Side-chain swaps in an antibody Fv designed against arsenate reductase

The target was arsenate reductase from Streptomyces: MEDGFSRTVGGMEIWINPACSKCRSAIELLDAEGADYTVRRYLEDVPSEDEIRDVLERLGLEPWDITRTQEAVAKELGVKEWPRDESSRDRWVKALAEHPKLIQRPIITADDGTAVVGRTDEAVRDAASRVES

The starting binder was an antibody Fv: VH: DVQLQESGPSLVKPSQTLSLTCSVTGDVDEDNQWSWIRKFPGNRLEYMGYVDYDGKTGYNPSLKSRISITRDTSKNQYYLDLNSVTTEDTATYYCANLDEDYWGQGTLVTVSA VL: DIVLTQSPATLSVTPGNSVSLSCRASQSVWMLLHWYQQKSHESPRLLIKFMDERASGIPSRFSGSGSGTDFTLSINSVETEDFGMYFCQQLGPKLFTFGGGTKLEIK

The two are predicted to dock like this:
């Protein structure tokens, strides 16, 4: 009998840059709420293009909506001048995977298939409330 | 590559306002906090406060009535004002980005009549 | 405010011996704890970031460990250039704080 595969109920994953104050605030709030989450240090454990596409689908956003255009690499690539249409989507996703500093953070994904960009206390609390039951 | 440099007076009289500028060169991360720290004679470090890119501040409670930290993002400069100084405010003042480990070289400010 | 208590206040050591410095937080800071070295007339030098990650250019004789509220800086085989002040610093979302420091001095 195999019982080694179980689903984490009420779980979340949070993409963290510890050097980001918004990320630190999100972690503090999740801990205060007693939330069950795992941490992904996405600058070290870089997400694949497929993971980024999955996250974007859960967020209901396009890759340019989560691109940090103030980053030096964003300026070097000229991403502000890139088209923001369906035919350019793969170019943006590739850039996020190759240059994970471009990814807006923190990103919180939940087992219910939703996600948020956790840059406000409200967004973080909303994510935590969805997986508590 | 990011560099920080403090500037301002090295001597301030009691009861005056100590005003320092931190000039930053290089690209800054909008999610970093920009801090002022001081080192007293005897090597004790005191965290004074911060300002973030959005202009939000946080201050050491012991200084809260006297301190103001502001910024000008167009000039990439961060400012410390400490009101009503006394000789006990004599210290080496640093600006820093503690998130990314950038420190200025420090500037000694002496408060003396 | 999160209080960081460093111990001992002074640690005397013969070069070549190993030492451990303690930093205790008044509440959990997760992994958000840095260790700095400061020599006279210099800016603080980051040694260990985020509990256990050596900063760039820091010799391997320095290491960090801990969990939540209890943190340790270890210096294996102390060298003469290692004498000076050591501070822990937490990066909480409210206000950063420093510990009171440990002075490492020659025995």
């Amino acid at each position: 009998m195999e019982d080694g595969f179980s689903r984490t109920v009420g779980g979340m994953e949070i993409w963290i840059n510890p050097a980001c104050s918004k990320c630190r605030s999100a972690i503090e709030l999740l801990d205060a709420e007693g939330a069950d989450y795992t941490v992904r240090r996405y600058l070290e454990d870089v997400p694949s293009e497929d993971e980024i596409r999955d996250v974007l689908e859960r967020l209901g956003l396009e890759p340019w909506d989560i691109t940090r255009t103030q980053e030096a690499v964003a300026k070097e690539l000229g991403v502000k001048e890139w088209p923001r249409d369906e035919s350019s989507r793969d170019r943006w996703v590739k850039a996020l995977a190759e240059h994970p500093k471009l990814i807006q953070r923190p990103i919180i994904t939940a087992d219910d298939g939703t996600a948020v960009v956790g840059r406000t206390d409200e967004a973080v609390r909303d994510a935590a409330s969805r997986v508590e039951s | 590559d990011v560099q920080l440099q403090e500037s301002g007076p090295s001597l301030v009289k009691p009861s005056q306002t100590l005003s320092l500028t931190c000039s930053v060169t290089g690209d800054v991360d909008e999610d970093n906090q920009w801090s002022w720290i001081r080192k007293f004679p005897g090597n004790r470090l005191e965290y004074m406060g911060y300002v973030d890119y959005d202009g939000k501040t946080g201050y050491n409670p012991s200084l809260k009535s006297r301190i103001s930290i502001t910024r000008d993002t167009s000039k990439n400069q961060y400012y410390l004002d400490l009101n009503s100084v006394t000789t006990e405010d004599t210290a080496t003042y640093y600006c820093a980005n503690l998130d990314e480990d950038y420190w200025g070289q420090g500037t000694l400010v002496t408060v003396s009549a | 405010d999160i209080v960081l208590t460093q111990s001992p206040a002074t640690l005397s050591v013969t070069p070549g011996n190993s030492v451990s410095l303690s930093c205790r937080a008044s509440q959990s800071v997760w992994m958000l704890l840095h260790w700095y070295q400061q020599k006279s007339h210099e800016s603080p030098r980051l040694l260990i970031k985020f509990m256990d990650e050596r900063a760039s250019g820091i010799p391997s004789r320095f290491s960090g460990s801990g969990s939540g509220t209890d943190f340790t800086l270890s210096i294996n085989s102390v060298e003469t250039e290692d004498f000076g002040m050591y501070f822990c610093q937490q990066l909480g979302p409210k206000l950063f704080t420093f510990g009171g420091g440990t002075k490492l001095e020659i025995k």

Residues are numbered sequentially along each chain, not by an antibody scheme. Binder residues always carry VH or VL, and all others belong to the target. Every structure and every verdict on binding here came from computation, not measurement.

The site centred on the loop P18–C20 and the following helix, which bears S21, K22, R24, I27 and E28. I16, P18, I27 and V39 offered nonpolar surface, while R68, R105 and R119 formed a positively charged cluster. In the starting model, the acidic CDR-H1 loop faced these arginines, VH D99 paired with R24, and the VL loops lay against P18, R24, E28, V39 and R41. Each variant was compared with the reference, meaning the best design up to that point.

1. Provided VL W30→Y and VL P93→Y were both present, the binder's predicted hold on the target tightened greatly. In CDR-L1, the tryptophan had rested on V39, whereas the smaller tyrosine lay against F5. In CDR-L3, tyrosine took over proline's contact with E28. Across the interface, VH E30 gained a salt bridge to R119 and VH D31 one to K22, although VH D29 lost its bridge to R105. The benefit may therefore have come partly from a resettling of the whole Fv, and neither swap could be credited alone. This variant became the reference.

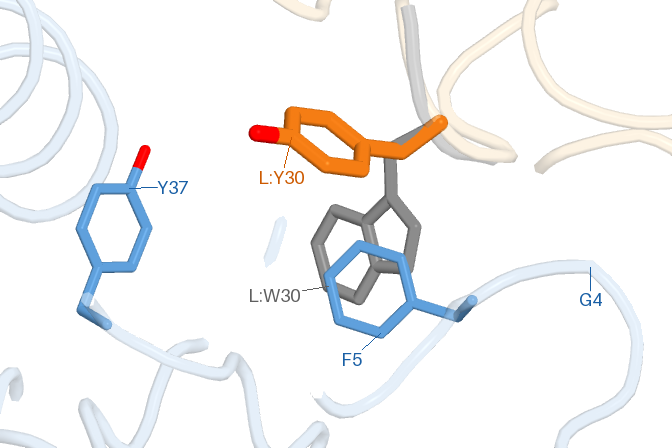
VL W30→Y near G4, F5 and Y37, with the old binder laid onto the new pose, the old side chain gray, the new one orange and target residues blue. Only one of the repeated predictions is pictured each time, with dashes for its possible hydrogen bonds; the discussion ignores those that don't recur across predictions.

2. The variant with VL M31→I, VL L32→F and VL F96→Y was predicted to perform better than the reference. The leucine in CDR-L1 had reached only P18, but phenylalanine spanned I16, P18, R24 and I27, as suits a broad ring on a largely nonpolar surface. The neighbouring isoleucine touched P18 and R41, where methionine had touched F5 and R41. In CDR-L3, tyrosine replaced simple packing against R24 with a hydrogen bond. The pose shifted, and the backbone of VL L91 also bonded to R24. All three swaps were carried forward.

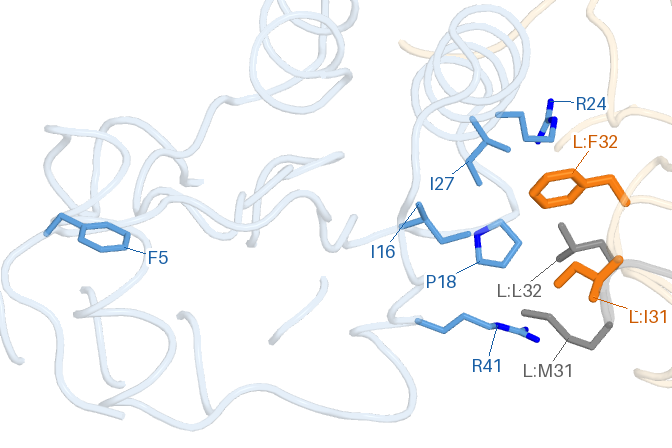
VL L32→F and VL M31→I, shown with F5, I16, P18, R24, I27 and R41.

3. Together, VL Y30→F, VL Y93→P and VL Y96→F rendered the modelled binder less potent. Each swap removed a tyrosine hydroxyl. VL F96 barely reached R24, to which the tyrosine had hydrogen-bonded. Packing spread elsewhere, as VL F30 added I27 to V39 and VL P93 met R24 and S25 as well as E28. The lost bond may have outweighed these additions, though the swaps were not tested separately. The reference stood.

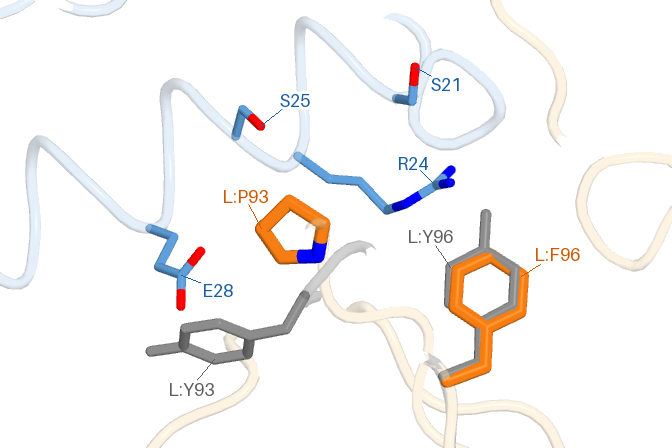
VL Y93→P and VL Y96→F near S21, R24, S25 and E28, with the old binder laid onto the new pose.

4. The prediction for VL Y93→H was that it strengthened binding. Tyrosine had only leaned against E28, while histidine kept that contact and added a hydrogen bond. A ring NH is a good donor to a carboxylate, which plausibly explained the gain. VL Y30 also reached I27, and VH D31 recovered a backbone-to-backbone hydrogen bond with S21, while VL I31 drew away from R41. The histidine joined the reference.

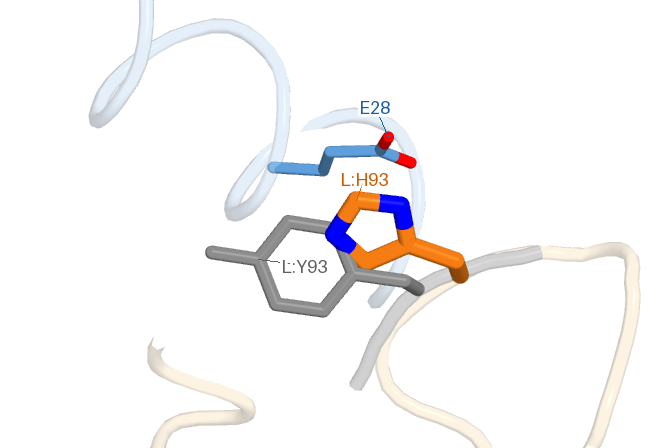
VL Y93→H beside E28 of the target.

5. With VL L91→D in place, the computed hold loosened sharply. Like leucine, the aspartate in CDR-L3 lay against R24 and bonded to it through the backbone, and it even added a salt bridge. The only contact lost was the backbone-to-backbone bond from VH D31 to S21, so the contacts explained the drop poorly. Perhaps stripping water from a carboxylate cost more than the bridge repaid, especially as R24 already had a partner in VH D99. Leucine was retained.

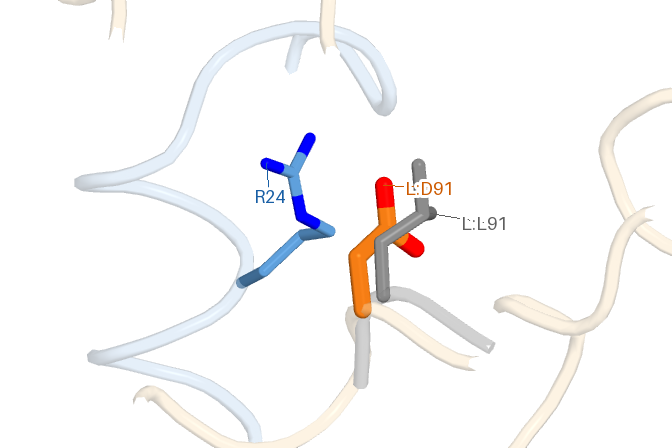
VL L91→D beside R24 of the target.

6. The VL F32→L variant performed far worse than the reference in the model. Leucine touched only R24, giving up the ring's contacts with I16, P18 and I27, and the salt bridge from VH D54 to K22 also disappeared. This reversal isolated one swap from variant 2 and showed that the phenylalanine mattered in its own right, probably by covering a patch too wide for leucine. The ring stayed.

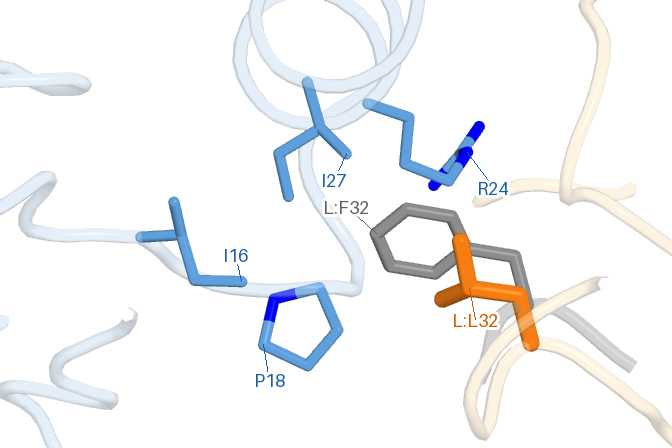
VL F32→L, shown with I16, P18, R24 and I27.

7. VL I31→V left the binder's predicted potency about where it was. Isoleucine at this CDR-L1 position only grazed R41, and valine did the same. Removing one carbon from a side chain so little engaged apparently cost next to nothing. With no clear gain, the reference kept isoleucine.

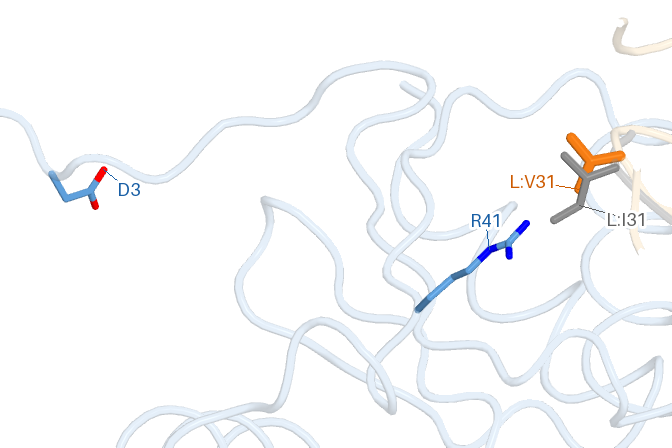
VL I31→V near D3 and R41 of the target.

8. VH D31→P was expected to weaken binding. This CDR-H1 aspartate had formed salt bridges with K22, R68, R105 and R119, rested on C20 and hydrogen-bonded to S21 through its backbone. Proline, which has neither a charge nor a backbone NH, merely brushed S21 and R68. VH D29 lost its bridges to R68 and R105 as well, suggesting that the disturbance spread along the loop. The swap was dropped.

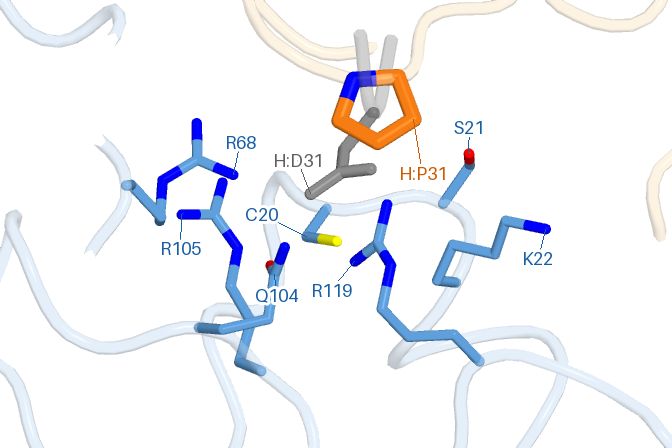
VH D31→P, shown with C20, S21, K22, R68, R105 and R119.

9. When VH D99→T, VL I31→Y and VL H93→K were combined, the predicted hold became much looser. In CDR-H3, threonine touched A19 but gave up the aspartate's salt bridge to R24. The tyrosine settled against P18 and R41, and lysine exchanged histidine's hydrogen bond to E28 for a salt bridge. VH D54 also parted from K22. Losing acidic partners for the helix was a plausible cause, but no single swap could be blamed, and none was kept.

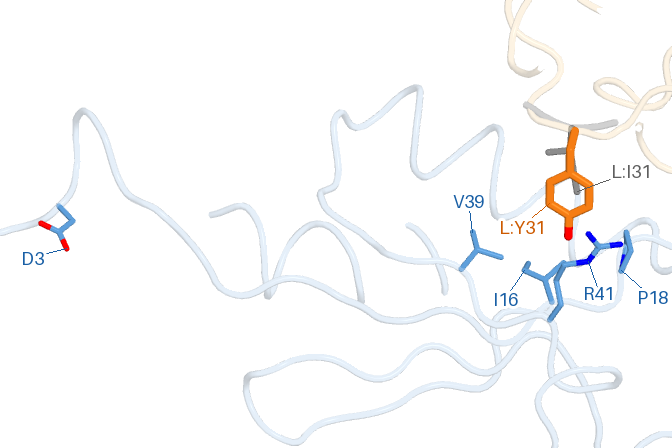
VL I31→Y, shown with D3, I16, P18, V39 and R41.

10. Against the target, the VL L91→I variant was computed to do worse than the reference. Both isomers packed against R24 and made the same backbone hydrogen bond, so the contacts offered no explanation. Isoleucine branches closer to the backbone and may have fitted this part of CDR-L3 less comfortably. The reference was unchanged.

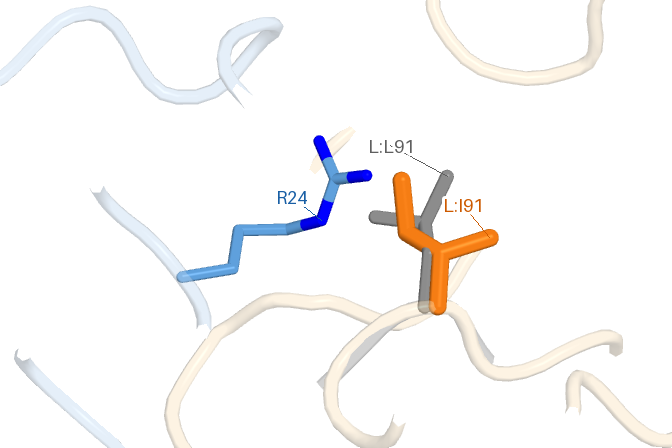
VL L91→I beside R24 of the target.

11. VH D31→E, VH E100→K and VL L91→I together lowered the predicted potency. The longer glutamate still bridged to R68, R105 and R119 but lost the aspartate's contacts with C20, S21 and K22, and VH D29 lost its arginine partners. In CDR-H3, VH E100 had scarcely met A19, and lysine found no steady contact. Isoleucine preserved the contacts with R24, but it had already been unfavorable alone, so the cost of the VH swaps remained uncertain. All three were set aside.

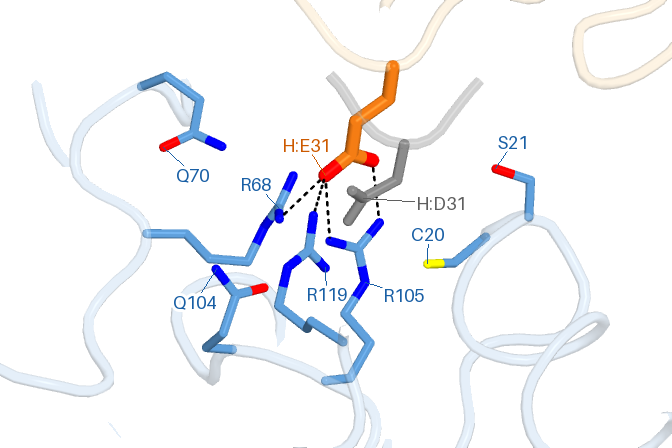
VH D31→E, shown with C20, S21, R68, R105 and R119.

12. The model indicated that VL F50→L with VL L91→G weakened binding. In CDR-L2, phenylalanine had covered P18 and A19, whereas leucine reached only P18. Glycine kept the backbone hydrogen bond to R24 but had no side chain to lay against it. Both swaps thinned the nonpolar packing, and either could have caused the decline. Neither was carried forward.

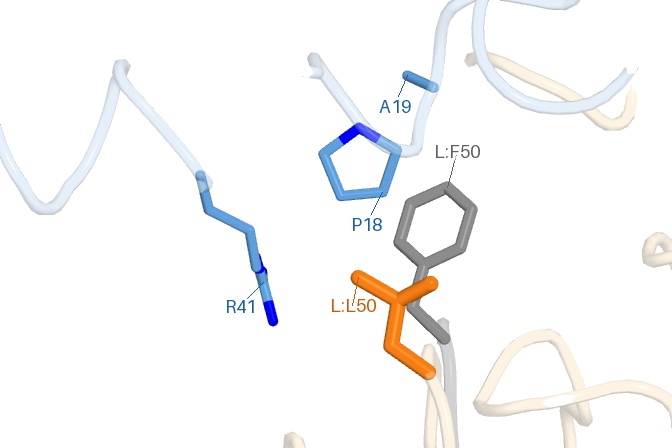
VL F50→L near P18, A19 and R41.

13. With VH D29→W, VL L91→Y and VL H93→G present, the predicted hold slackened greatly. The original residues had respectively bridged to R68 and R105, lain against R24, and hydrogen-bonded to E28. The variant could not be placed on the target with confidence, so its contacts were unknown. Lost charge, added bulk and a more flexible CDR-L3 were all possible causes. The reference stood.

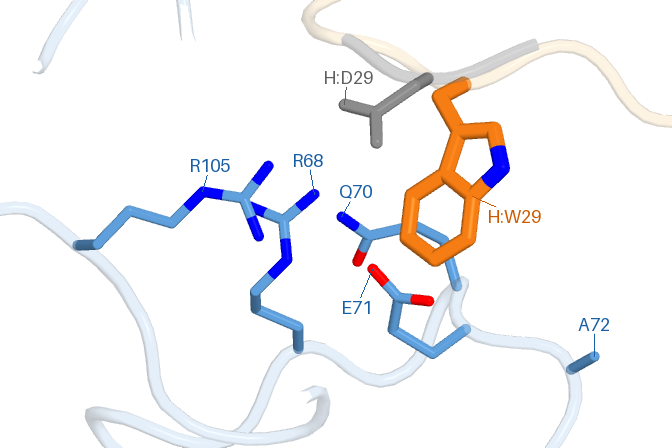
VH D29→W near R68, Q70, E71 and R105, with the variant laid onto the earlier design's pose.

14. The variant carrying VH D31→E and VL Y30→E was predicted to perform far worse than the reference. VH E31 again kept the arginine bridges but not the contacts with C20, S21 and K22. VL E30 gave up tyrosine's packing against I27 and V39 and brought a negative charge close to the target's own D31. Bridges from VH E30 to R119 and from VH D54 to K22 were also lost. Repulsion and lost contacts probably added up, although the swaps' shares could not be separated. Neither was kept.

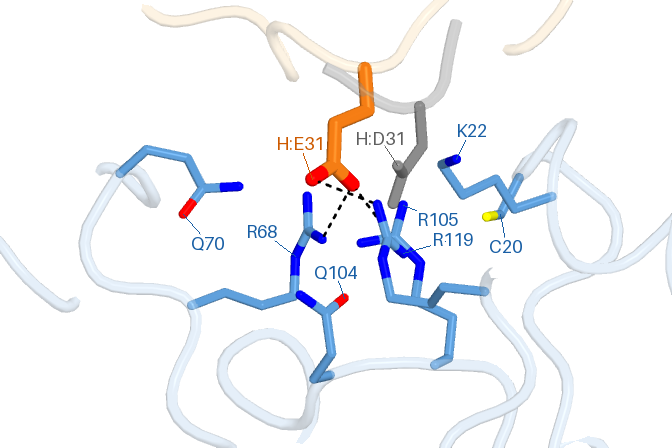
VH D31→E, shown with C20, K22, R68, Q70, R105 and R119.

The best design overall was variant 4, which carried VL W30→Y, VL M31→I, VL L32→F, VL P93→H and VL F96→Y on an unchanged VH. Its interface was modelled with confidence, and it was predicted to bind far better than the start.

Its sequence was: VH: DVQLQESGPSLVKPSQTLSLTCSVTGDVDEDNQWSWIRKFPGNRLEYMGYVDYDGKTGYNPSLKSRISITRDTSKNQYYLDLNSVTTEDTATYYCANLDEDYWGQGTLVTVSA VL: DIVLTQSPATLSVTPGNSVSLSCRASQSVYIFLHWYQQKSHESPRLLIKFMDERASGIPSRFSGSGSGTDFTLSINSVETEDFGMYFCQQLGHKLYTFGGGTKLEIK

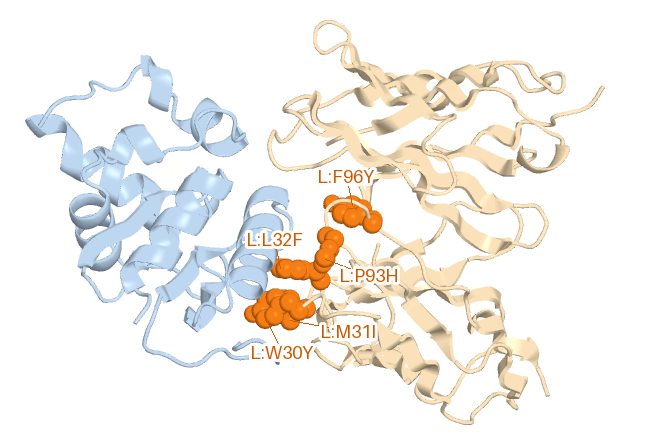
The whole final complex, with the target pale blue, the binder pale orange and the side chains that differ from the start as orange spheres.

Against this target, the predictions favored an acidic VH paired with a VL rich in aromatic side chains. VH D29, VH E30 and VH D31 met the arginine cluster, with aspartate at VH 31 also reaching C20, S21 and K22, while VH D54 and VH D99 paired with K22 and R24. In VL, the best-supported choices were phenylalanine at VL 32 over the nonpolar patch, leucine at VL 91 against R24, and histidine at VL 93 as a hydrogen-bond partner for E28. VL Y30, VL F50 and VL Y96 were supported only by combined swaps, and VL 31 accepted isoleucine or valine. The predictions disfavored proline at VH 31, a smaller side chain at VL 32, and combinations that removed acids from the VH interface or put one at VL 30. They also disfavored every variant that replaced VL L91, even the one that gained a salt bridge.